Designing a minibinder for an Ammonifex hydrogenase maturation protease

The target is a hydrogenase maturation protease from Ammonifex.

Target sequence: MERKARVVVLGCGHPYGGDDAVGLEVVRRLREEGLPPGVEAVECSTAGLGILDFLYGAEKAILVDAMVADLPPGSVLRLTEADLPKGARRLSAHDVTVREALAWGREVGVPMPEELIVIGIVGRQMGLWQETLSPEVEEAVPRAVALARREIERFLQNES

Starting binder sequence: MTEEEKEARREVLRRKMEAIAEDARKRGRPLTEEEAEEFISMLKEYLGTIENPRKRAIDFLQLYIIVEGSIEDEKTKEELADVLREMR

Modelled complex:
Amino acid sequence: MERKARVVVLGCGHPYGGDDAVGLEVVRRLREEGLPPGVEAVECSTAGLGILDFLYGAEKAILVDAMVADLPPGSVLRLTEADLPKGARRLSAHDVTVREALAWGREVGVPMPEELIVIGIVGRQMGLWQETLSPEVEEAVPRAVALARREIERFLQNES
Amino acid sequence: MTEEEKEARREVLRRKMEAIAEDARKRGRPLTEEEAEEFISMLKEYLGTIENPRKRAIDFLQLYIIVEGSIEDEKTKEELADVLREMR
Repeated sequence: MERKARVVVLGCGHPYGGDDAVGLEVVRRLREEGLPPGVEAVECSTAGLGILDFLYGAEKAILVDAMVADLPPGSVLRLTEADLPKGARRLSAHDVTVREALAWGREVGVPMPEELIVIGIVGRQMGLWQETLSPEVEEAVPRAVALARREIERFLQNES
Repeated sequence: MTEEEKEARREVLRRKMEAIAEDARKRGRPLTEEEAEEFISMLKEYLGTIENPRKRAIDFLQLYIIVEGSIEDEKTKEELADVLREMR
């Protein structure tokens, strides 16, 4: 009997979008290294609100995505749901619309995660037909993986 | 209705609901009372064709989002919330 994952890590991006693929790479790395029971890491290359189906029924969620910010490429940011209205909006999977959908879902009883953390990785080259990450973003992958694992541990400690 | 007929009807309803929301955005004003009633009626029919509760909930959220920015009154928001609650 398979159990539904309590914690979902979504790595979002386009595989040919250069640095936009970084979320996919982080999730691939997490799966290769192994995950605790109750945790699922999923690649998400679907647009917009399609992520809601991956979030349905999860207790906690982590979204890993490239972002545009006035910071050095390869910077890794931890953002809470409350941080999402700050105006940076190049994250295709976690924009203001996603925050609003989650809030409404919780209000009307749709099983959405209690908490969402976003790990944003500042890209250098996005939107290009390119299969590789820039050096700065590639170097950020292990740091983003480590941050994701720390958040996973935090979520699991609160459940025990 | 067959599932194929239901999917075709859902596509028609989705396009009509999107058109209402798009027209309101172009005007820069919230839905009129008549537009809100029409949207809610179509939403009830749309969701009524869906047997799977998970798919129904996800489609509800997606359709709510296309109109959310064009609703300012709490009565209309509560009527929208009631659409999903009444189908549980």

All structures and binding effects described here are computed predictions, and none has been measured.

1. The starting binder is the first reference, the running best against which a mutant is judged. What does A57E/L61M/Q62M/I65Y do to its third helix? Result: The mutant is predicted to bind far worse, and no reliable complex emerges. In the reference, binder A57 touches target V110, L61 rests on target L52, W104, G105 and V110, Q62 meets target L49, and I65 lies against target L49, T97, E100 and A101. Adding charge and bulk may disrupt this largely nonpolar fit, though no single edit can be blamed.

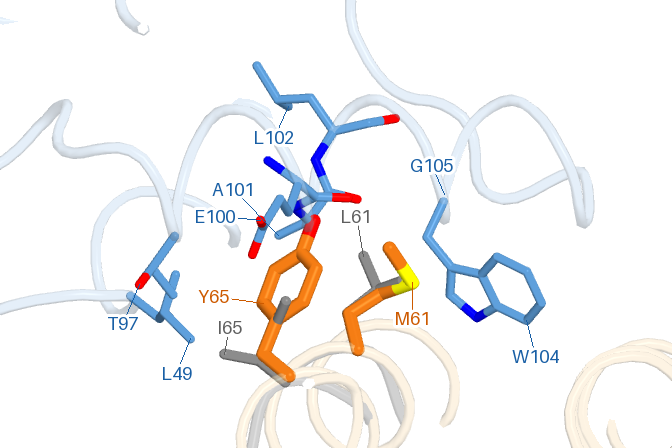
I65Y and L61M overlaid on the reference pose near target L49, A101 and W104, with old side chains gray, new ones orange and target residues blue. Dashes in these pictures mark polar contacts in a single prediction; the text follows the consensus of the predictions, so the two can differ.

2. How does the same helix respond to F60R/E68Q? Result: Predicted affinity is about level, so the reference stays. Binder position 60 trades packing on target W104 for a hydrogen bond to the target's V108 backbone. Binder Q68 packs on W104 and removes the negative charge that sat near target E100. Gains and losses may cancel.

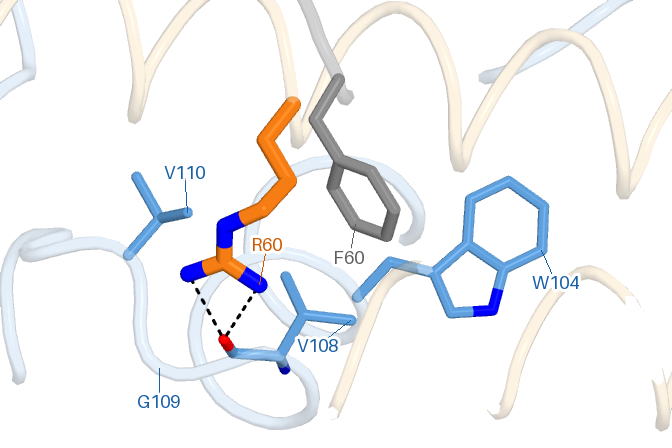
F60R beside target W104, V108 and V110.

3. What about R88W, at the binder's C-terminus? Result: The predicted effect is strongly negative, and the edit is dropped. Binder R88 had hydrogen-bonded to the backbone of target G109, whereas the mutant has no dependable pose. A bulky ring may suit this edge poorly, but the contacts do not establish the cause.

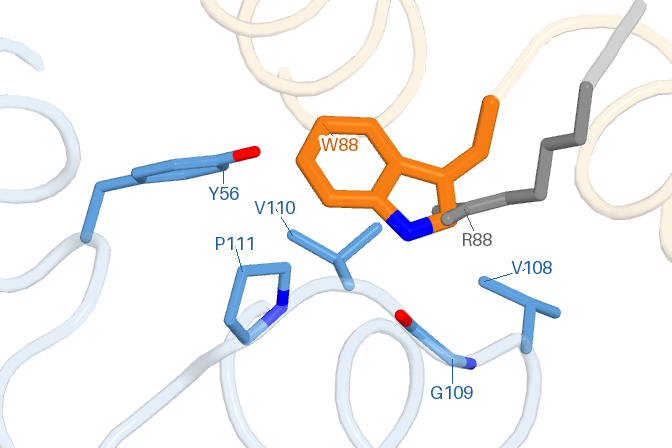
R88W overlaid on the reference pose near target V108, G109 and P111.

4. What happens with A81K in the binder's fourth helix? Result: Predicted binding hardly changes, and the reference stands. The alanine touched target W104, while the longer lysine packs on target E107 and V108 and forms a salt bridge with E107. Binder F60 meanwhile leaves W104, which may offset the new charge pair.

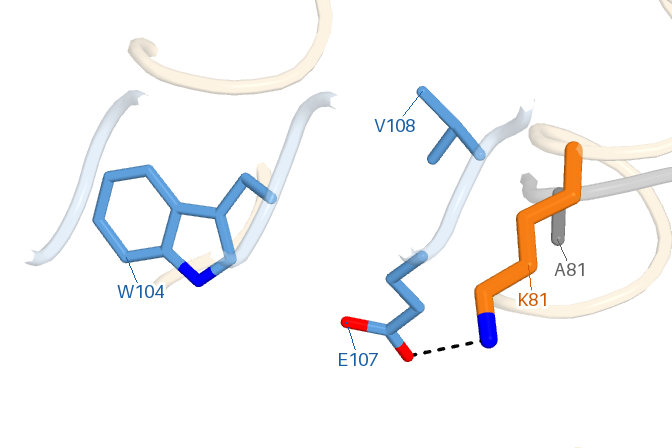
A81K with target W104, E107 and V108.

5. What follows from R54E, a charge reversal in the third helix? Result: Predicted affinity falls sharply, with no trustworthy pose, and the edit is discarded. Binder R54 had formed a salt bridge with target D53, hydrogen-bonded to its backbone and packed on target Y56. Glutamate probably replaces that attraction with repulsion.

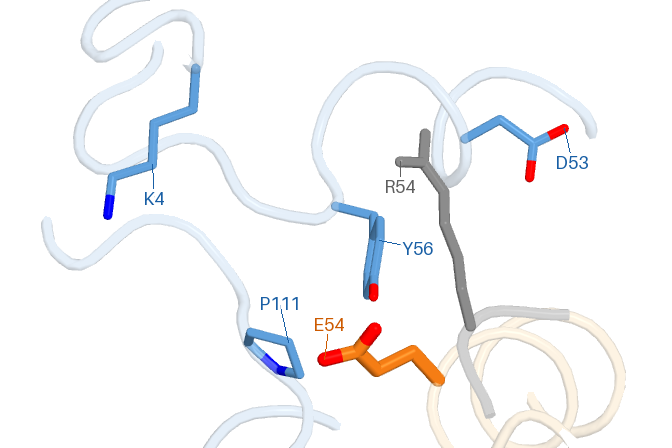
R54E near target D53 and Y56.

6. How does L61F fare in the middle of that helix? Result: It is computed to be highly unfavorable and is not kept. Binder L61 had nestled among target L52, W104, G105 and V110, but the mutant cannot be placed with confidence. Since phenylalanine is also hydrophobic, the likely problem is its larger, more rigid shape.

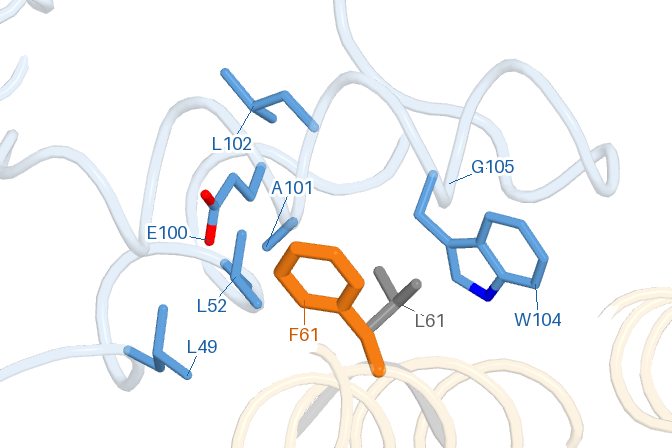
L61F overlaid on the reference pose near target L52, W104 and G105.

7. What does L84Y do in the fourth helix? Result: The edit is predicted to improve binding, and this mutant becomes the reference. The leucine only grazed target V108 and V110, while tyrosine packs against both, suggesting that this nonpolar patch has room for a ring. Binder A57 also gains contact with target Y56, and binder R88 moves its hydrogen bond from the target's G109 backbone to that of V108.

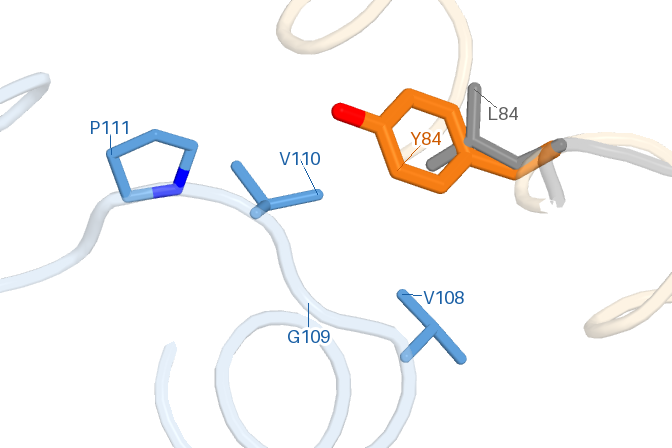
L84Y beside target V108 and V110.

8. With Y84 in place, what comes of I58V/Q62A/I65R/R88G? Result: The combination is predicted to impair binding severely, yields no credible complex and is set aside. Binder I58 had packed on target L52, D53 and Y56, while binder Q62 and R88 had hydrogen-bonded to the backbone at target L49 and V108, respectively. All are shortened, and binder position 65 acquires a charge beside target L49 and A101. That charge is a plausible culprit, but its effect is not isolated.

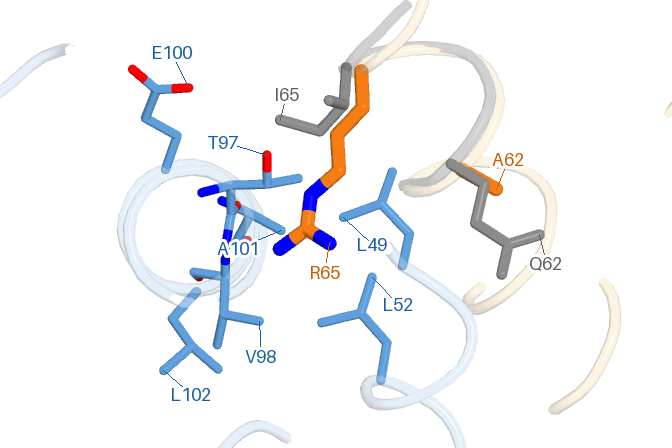
I65R and Q62A overlaid on the reference pose near target L49, T97, E100 and A101.

9. What is the effect of R54K/Y64K/Y84H/R85E, across the third and fourth helices? Result: Predicted affinity drops steeply, the pose is unreliable and the reference stays. The edits alter binder R54's pairing with target D53 and replace the tyrosines covering target W104, V108 and V110. They also put an acid where binder R85 hydrogen-bonded to the backbone of acidic target E107. Any of these could contribute.

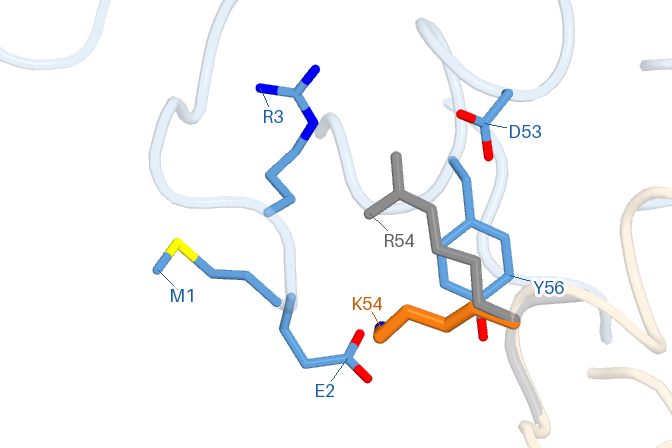
R54K overlaid on the reference pose near target M1, D53 and Y56.

10. What does Y84N do by itself? Result: This mutant is predicted to bind worse and is not retained. Binder N84 makes no lasting contact where tyrosine covered target V108 and V110. The pose shifts, and binder F60 moves from target W104 to V108. Asparagine is probably too short and polar for the patch.

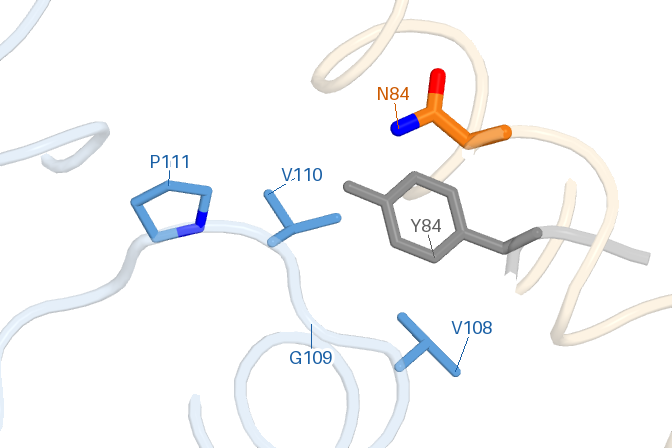
Y84N near target V108 and V110.

11. How does R54N/E68L work out in the third helix? Result: The predicted effect is negative, so neither edit is kept. Binder N54 packs on and hydrogen-bonds to target Y56, but loses the salt bridge to target D53. Binder L68 packs on target W104 and removes the like charge near target E100. The missing bridge may outweigh this gain, although the edits are not separated.

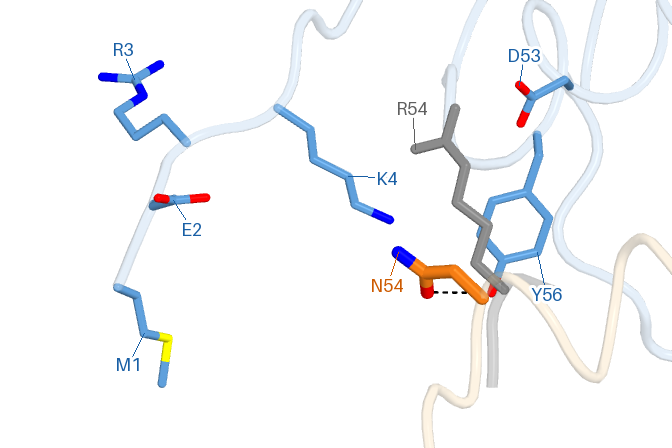
R54N with target D53 and Y56.

12. What about R25K/F60R/E79R/Y84L, spread over three helices? Result: The set is computed to be very unfavorable and is dropped. Binder positions 25 and 79 have no persistent target contact before or after. Binder R60 again exchanges target W104 for the V108 backbone, and binder L84 fails to hold target V108 and V110. Losing both aromatic contacts may be costly, but the blame cannot be divided.

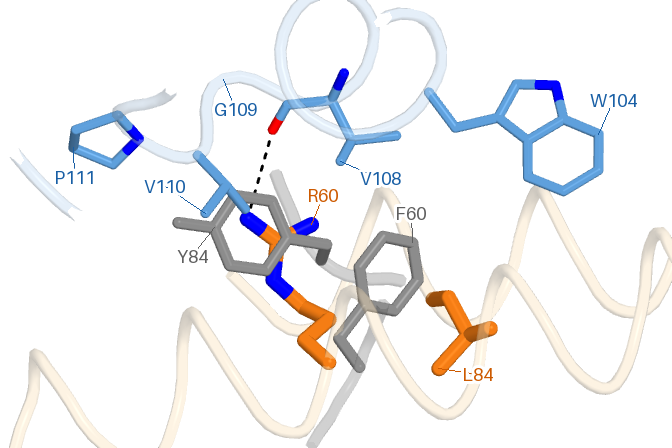
F60R and Y84L near target W104, V108 and V110.

13. What happens with F60L in the third helix? Result: Predicted binding is essentially unchanged, and the reference keeps F60. Binder L60 packs on target W104 as phenylalanine did, so an aromatic ring appears unnecessary here.

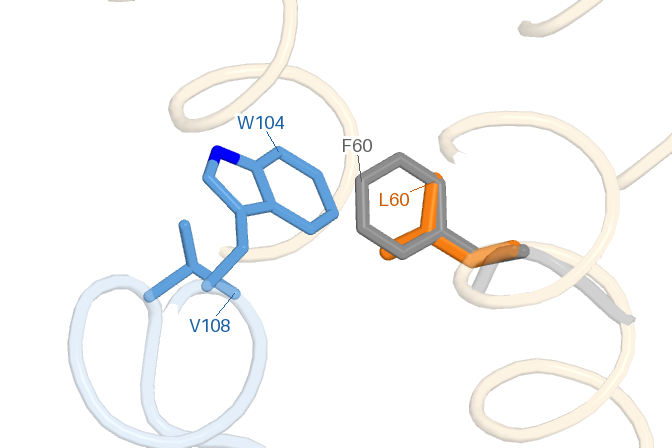
F60L beside target W104 and V108.

14. How does K44R/Y64M, in the second and third helices, compare? Result: Predicted affinity rises, and both edits enter the reference. Binder position 44 has no regular target contact either way, and binder M64 takes over the packing on target W104. Binder Q62 and I65 gain target L52, while binder L61 loses target L52, G105 and V110. Flexible methionine may let the helix settle differently, but the contacts do not clearly explain the gain or assign it to one edit.

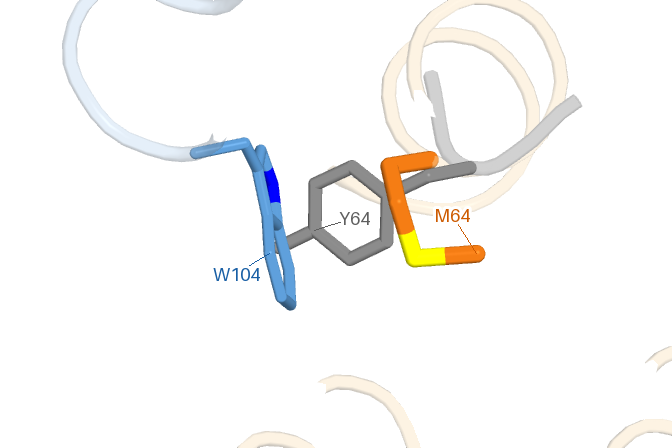
Y64M next to target W104.

15. What does Q62A/E68Q/A81K/R88Q do to this reference? Result: The mutant is predicted to bind better, and all its edits are kept. Binder A62 still touches target L49 but gives up L52. Binder Q68 retains contact with target E100, now without a like charge, and adds packing to the existing hydrogen bond with target W104. Binder K81 packs on target W104, E107 and V108, which alanine scarcely reached, and forms a salt bridge with E107 as binder R85 loses its own. Position 88 has no stable target contact before or after. A81K alone was neutral earlier, so the benefit may depend on the other edits or the changed background.

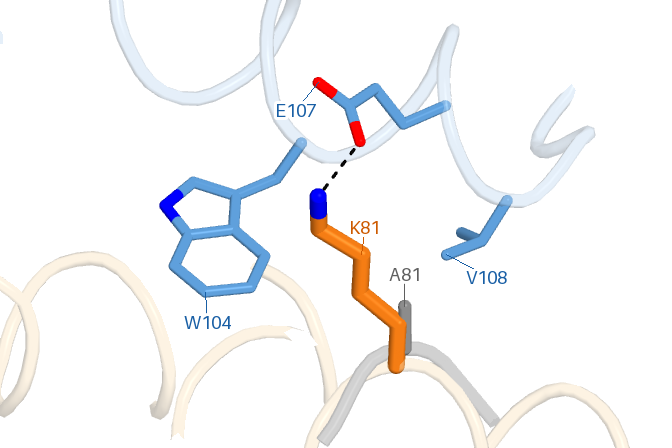
A81K with target W104, E107 and V108.

This last mutant is the best design overall. It carries K44R/Q62A/Y64M/E68Q/A81K/L84Y/R88Q and is predicted to bind far better than the start, with a confidently modelled interface.

Final binder sequence: MTEEEKEARREVLRRKMEAIAEDARKRGRPLTEEEAEEFISMLREYLGTIENPRKRAIDFLALMIIVQGSIEDEKTKEELKDVYREMQ

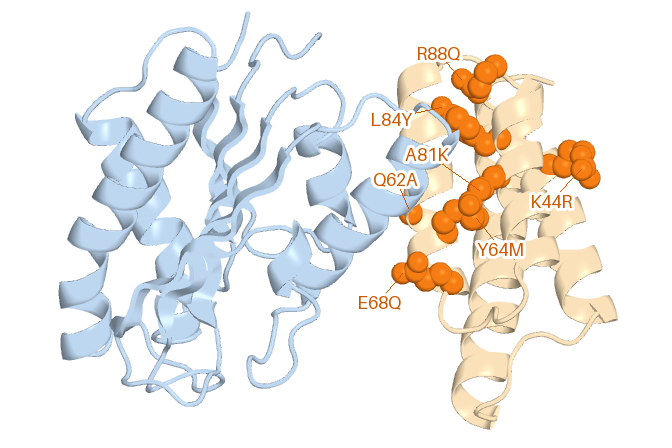
The final complex, with the target pale blue, the binder pale orange and side chains that differ from the start as orange spheres.

The predictions favor a binder whose third and fourth helices cover the target's nonpolar surface around L49, L52, W104, V108 and V110. On the binder, they favor keeping L61 and I65 at the center, flanked by A57 and I58, with phenylalanine or leucine at 60 and tyrosine at 84. At the edge, binder R54 pairs with target D53, and binder R85 hydrogen-bonds to the target's E107 backbone. Binder A62, flexible M64, neutral Q68 near target E100 and positive K81 near target E107 suit the final model, though each was adopted only with other edits.

The clearest binder changes to avoid, by these predictions, are an acid at 54, phenylalanine at 61, a small polar side chain at 84 and tryptophan at 88. Bulk or charge at 65 is also suspect, but was tried only in combinations.